Interviewer: A glutamate on a helix, next to an acidic loop and a strand, marks this site on bacterial arsenate reductase (glutaredoxin).

The target's sequence is: MSKVTIYHKPTCTTSKKALKKLEEMGIDFDVVKYYETPFTKNKLKGLLKKAGLKPADILRKRAKEYKELDFKNKNYTQDEILSFLVDNPDLIERPIIEKGDKAILARPVEKIDEFLK

The starting nanobody's sequence is: QVQLQESGGGLVQAGGSLRLSCTTSGFTFSDYTLSWFRQAPGEEREFVGAIIWFVDLIAYADSVEGRFTISRDNAKNTFYLQMNSLKTEDTAVYYCARLSRPNRYSRNPRGYWVWGQGTQVTVSS

Computed backbone of the complex, before any changes:
Amino acid sequence: MSKVTIYHKPTCTTSKKALKKLEEMGIDFDVVKYYETPFTKNKLKGLLKKAGLKPADILRKRAKEYKELDFKNKNYTQDEILSFLVDNPDLIERPIIEKGDKAILARPVEKIDEFLK
Amino acid sequence: QVQLQESGGGLVQAGGSLRLSCTTSGFTFSDYTLSWFRQAPGEEREFVGAIIWFVDLIAYADSVEGRFTISRDNAKNTFYLQMNSLKTEDTAVYYCARLSRPNRYSRNPRGYWVWGQGTQVTVSS
């Protein structure tokens, strides 16, 4: 069976709900606390490719860095956005669930049901 | 050296209660999933419940949810299984176990390489 990994922020309500849902489904999974074990650029790029997402699609608008970097008014390239995400973990929207060659941003949490079917 | 030791088993009448203890040593408690399993004669080891320390989550098998409670005492490196409303079907050897890898969850006994010796629980009608 393909390994399931949740990229988790312990203080995030949506991330906690997702982790509880994985537990309730009784599946095996690994937990990566990406604030403690940061993404490399290559790792995050690969994860986004598995999810069919661009770096811009996982920008967390509530993060301080979102405002400080002025994403509302600036047109950064996707590569620049990827570098910002790697350098600023709070900018990364969570949680991300990875299984094999696929991944999702589990927001809303109910996406997990179809993804892990 | 990583060690787990169960205690508190015994004979109890149906409807009664019993508390099992698992004393742990030789590893960082907060990095691992710790679980209770049970095994009746002629059967495979069955998941009972787990404490997933690194994410503050406690999980139960459907068959025991509402009747069994897992708790912990960090100062004593001990976690507990409080068993209430016991049924004859709960008769088994109860094991505590630590998952082989940190930051991982599994209900599958094959993922657990560190086991206690087991404590017998017998529920009489």

Numbering runs sequentially along each chain, not by an antibody scheme. How do the two meet?

Designer: Every structure and outcome here is a computational prediction, with no assay behind it. That glutamate is the target's E23. The binder's CDR2 lies against its helix and reaches the strand at V31 and K33, while CDR3 follows target residues D28 to V31 and also contacts E23. Each mutant is compared with the parent, meaning the best design so far.

Interviewer: What does A to K at position 59, in CDR2, do?

Designer: Predicted affinity falls sharply. Alanine rests against the target's E23, so lysine might seem a natural charge partner, but the mutant has no reliable pose. There may be too little room for it.

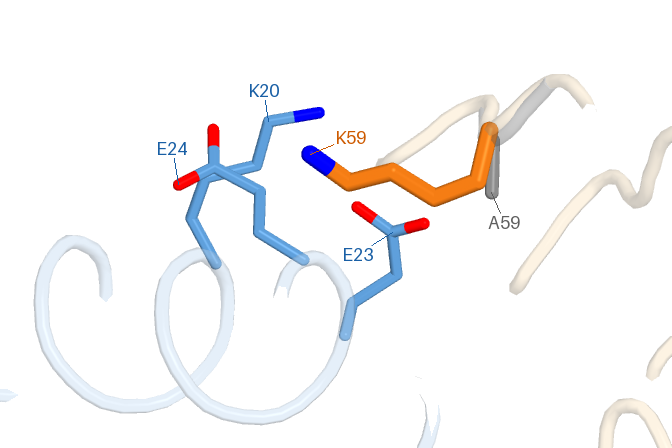
A to K at 59, overlaid on the parent's pose, with the old side chain gray, the new one orange and target residues K20, E23 and E24 blue. Throughout, dashed lines are the polar contacts of just the one model drawn; the text goes by what most predictions agree on, which may be fewer bonds.

Interviewer: And R to K at position 104, in CDR3?

Designer: That is predicted to be harmful. Arginine forms salt bridges with the target's D28 and D30. Lysine keeps the charge, but its placement is uncertain. Arginine's broad, forked tip probably spans the aspartates better.

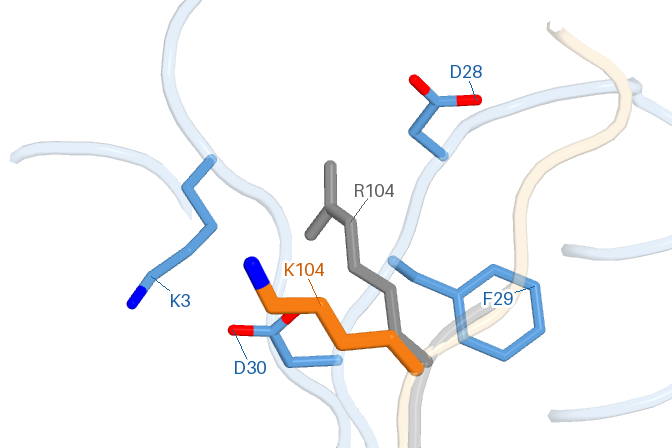
R to K at 104, near target residues D28 and D30.

Interviewer: What about A to H at position 59?

Designer: It is predicted to bind far worse. Alanine's contact with target E23 again gives way to an unsettled pose. Since histidine and lysine fare alike, size is the likely problem.

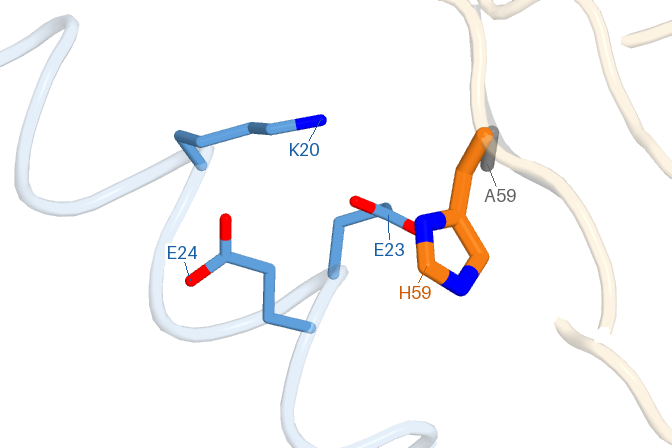
A to H at 59, overlaid on the parent's pose beside target K20, E23 and E24.

Interviewer: How does F to L at position 54, in CDR2, fare?

Designer: It is predicted to diminish binding greatly. Phenylalanine lies against target V31, with a backbone hydrogen bond to K33. The mutant cannot be placed with confidence, so I can only infer that leucine fails to replace the flat ring.

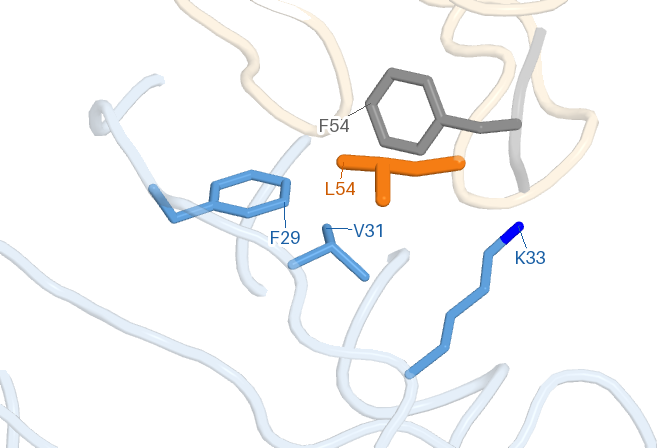
F to L at 54, overlaid on the parent's pose beside target F29, V31 and K33.

Interviewer: Take R to Y at position 107, in CDR3.

Designer: Predicted affinity drops steeply. Arginine makes a salt bridge with target E23, which neutral tyrosine cannot do. That is a plausible cause, though no dependable pose shows the new contacts.

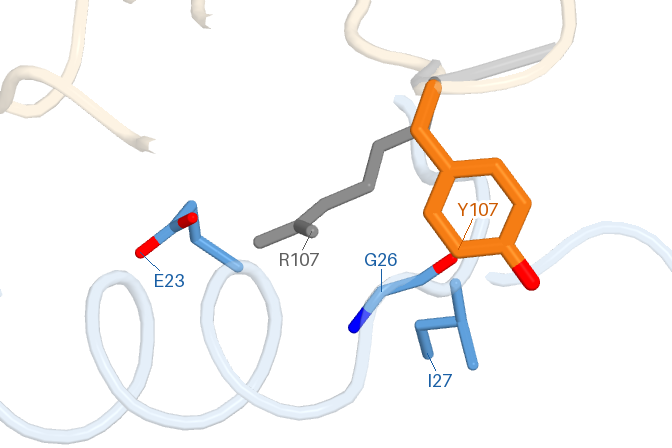
R to Y at 107, overlaid on the parent's pose beside target E23, G26 and I27.

Interviewer: And Y to M at position 105, in the same loop?

Designer: It is predicted to boost binding greatly, and this mutant becomes the parent. Both residues nestle against target E23 and F29 and pair backbone to backbone with F29. Those contacts don't explain the gain, but flexible methionine may fit the space more easily than a rigid ring.

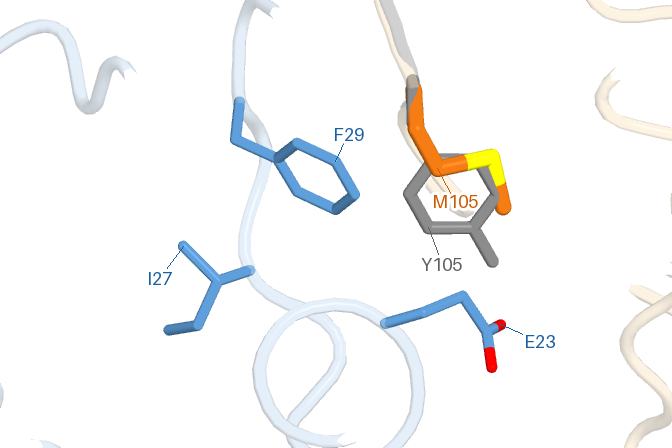
Y to M at 105, with target E23, I27 and F29.

Interviewer: Next door, what about S to N at position 106?

Designer: That is predicted to be very harmful. Serine sits against target D28 and hydrogen bonds to it. Asparagine can donate hydrogen bonds too, yet the mutant finds no convincing pose, suggesting that the spot needs something short.

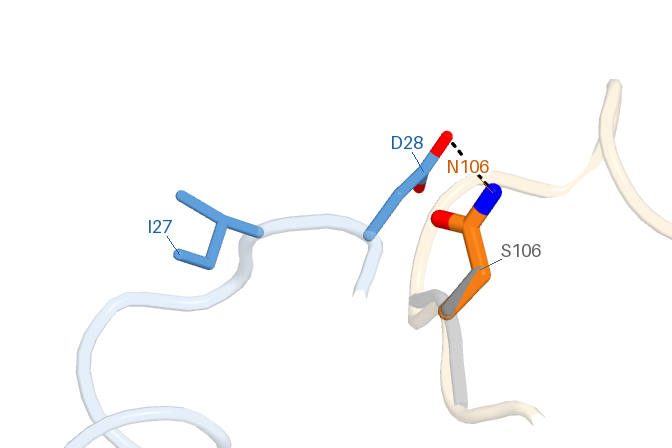
S to N at 106, with target I27 and D28.

Interviewer: What happens with F to W at position 54?

Designer: Predicted affinity falls. Tryptophan still touches target V31, but the backbone hydrogen bond to K33 is gone. The larger ring may push the loop out of position.

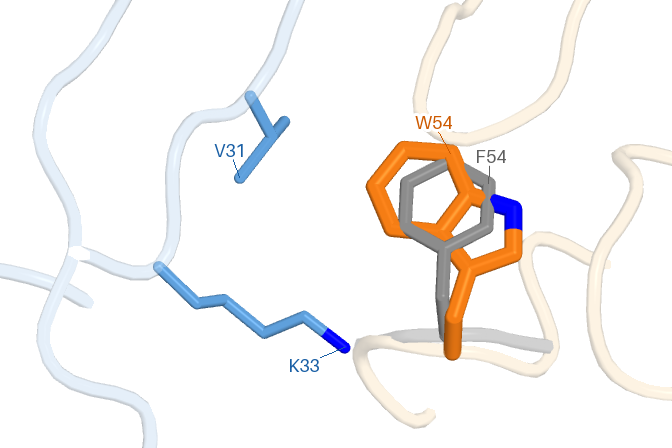
F to W at 54, with target V31 and K33.

Interviewer: And R to T at position 104?

Designer: The mutant is predicted to bind much worse. Threonine offers a hydrogen bond to target D30 in place of the salt bridges to D28 and D30. Taken with lysine, this suggests that both charge and shape matter.

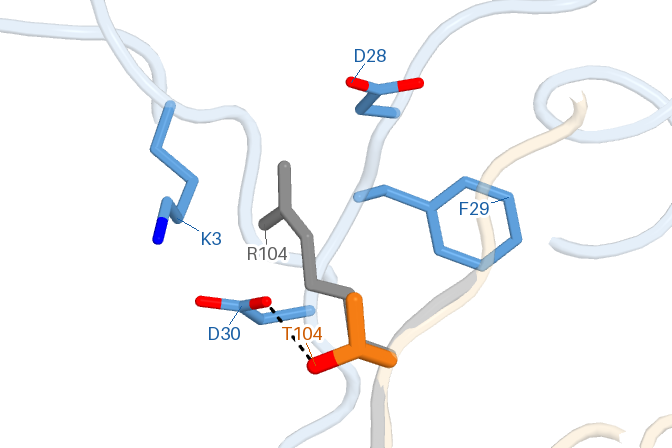
R to T at 104, near target D28 and D30.

Interviewer: How does R to Y at position 107 fare now that the parent carries M105?

Designer: It is again predicted to be very harmful. Tyrosine keeps arginine's hydrogen bond to the target's E23 backbone, leans on G26 and I27, and adds a backbone hydrogen bond to D28, but the E23 salt bridge disappears. The binder's R104 also loses its bridge to D28 and its packing against D30, and approaches the like-charged target K3, while binder M105 leaves E23. The added contacts apparently cannot offset that disruption.

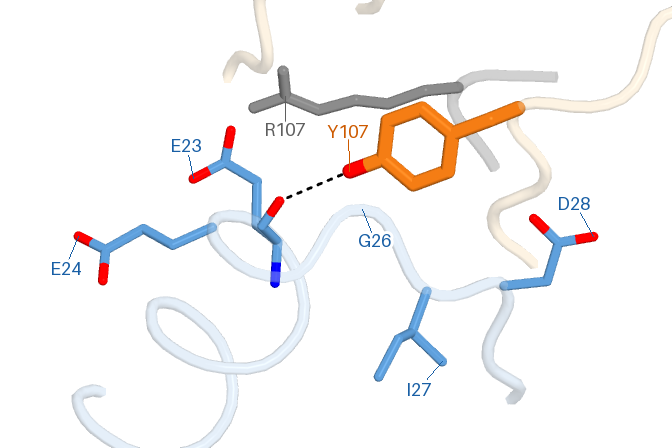
R to Y at 107, with target E23, G26, I27 and D28.

Interviewer: What of N to G at position 103, in CDR3?

Designer: It is predicted to diminish binding. The backbone pairing with target V31 survives, so the contacts offer no explanation. Glycine may leave the loop too flexible.

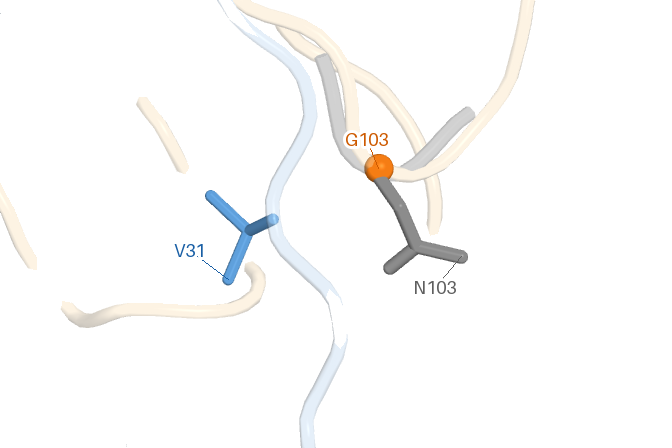
N to G at 103, beside target V31.

Interviewer: And R to K at position 107?

Designer: That is predicted to be harmless but brings no clear gain, so the parent keeps arginine. Lysine preserves the salt bridge to target E23 and the hydrogen bond to its backbone. It also presses against E23, while binder M105 loses that contact. Positive charge seems to be the main requirement.

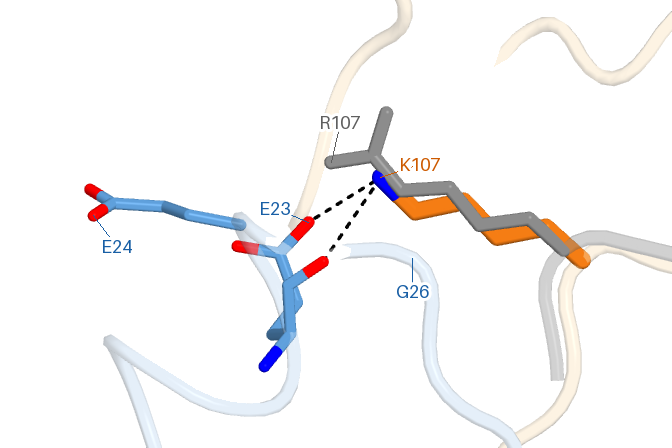
R to K at 107, with target E23, E24 and G26.

Interviewer: How about F to V at position 54?

Designer: Predicted affinity falls a long way. Valine keeps the contact with target V31 and the backbone hydrogen bond to K33, and even packs against K33, so the contacts don't account for it. Alongside leucine and tryptophan, it points to a preference for a ring of phenylalanine's size.

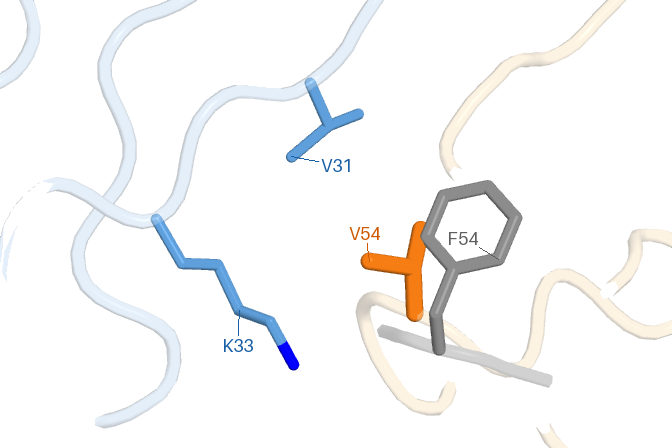
F to V at 54, with target V31 and K33.

Interviewer: What does I to L at position 52, in CDR2, do?

Designer: Predicted affinity rises, and the substitution joins M105 in the parent. Isoleucine only grazes target E23, whereas leucine brushes F29. Such light contacts explain little, though moving the side chain's branch point may ease packing.

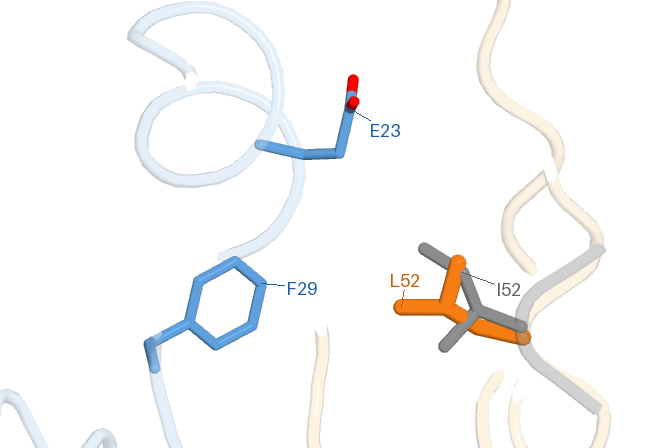
I to L at 52, with target E23 and F29.

Interviewer: And N to I at position 103?

Designer: It is predicted to bind far worse. Isoleucine retains the backbone pairing with target V31 and adds packing there, but binder R104 loses its salt bridge to target D28. Given the glycine result too, asparagine may help hold the loop's shape.

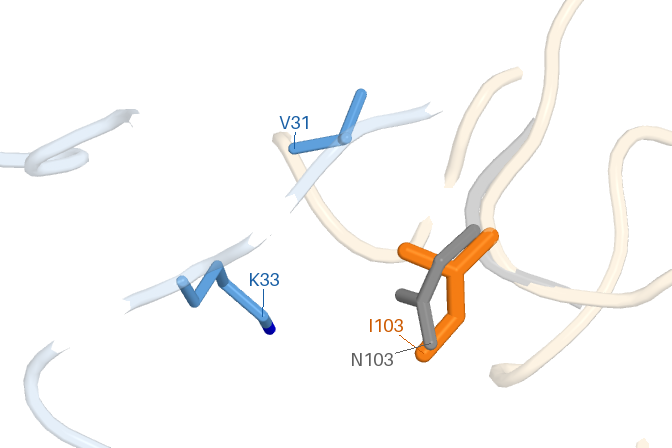
N to I at 103, with target V31 and K33.

Interviewer: What about W to D at position 113, in CDR3?

Designer: It is predicted to be helpful and is carried forward. Neither residue makes lasting contact with the target, and binder L57 loses its contact with target K20, so the interface doesn't explain the gain. An indirect effect on CDR3's conformation is possible.

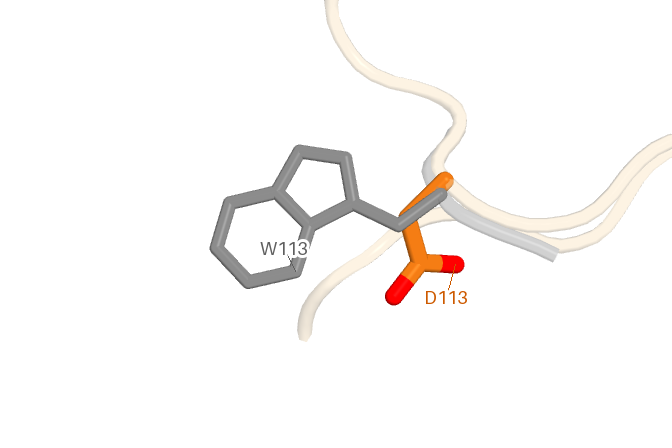
W to D at 113, with no target residue near enough to draw.

Interviewer: Which design comes out best overall?

Designer: The one combining L52, M105 and D113. It is predicted to bind far better than the start, with a confidently modelled interface that also includes a salt bridge from binder R101 to target D30.

Its sequence is: QVQLQESGGGLVQAGGSLRLSCTTSGFTFSDYTLSWFRQAPGEEREFVGAILWFVDLIAYADSVEGRFTISRDNAKNTFYLQMNSLKTEDTAVYYCARLSRPNRMSRNPRGYDVWGQGTQVTVSS

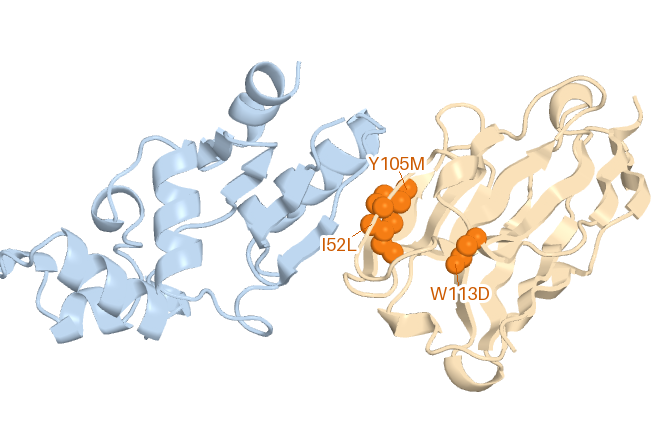
The whole final complex, with the target pale blue, the binder pale orange and side chains that differ from the start as orange spheres.

Interviewer: So what does this target want from a binder?

Designer: The predictions favor a CDR3 that pairs its backbone with the target's F29 and V31 and meets the acidic residues with positive charge. That means arginine at binder position 104 for D28 and D30, and arginine or lysine at 107 for E23. Around those, they favor asparagine at 103, methionine at 105 and a small serine at 106.

In CDR2 they favor phenylalanine at 54, alanine at 59 and leucine at 52, with V55 and L57 covering the target's L19. Away from the interface, aspartate is preferred to tryptophan at binder position 113.

They argue against bulk at 59 or 106, neutral residues at 104 or 107, and losing the ring at 54. Extra contacts alone are a poor guide, especially when a salt bridge disappears as they form.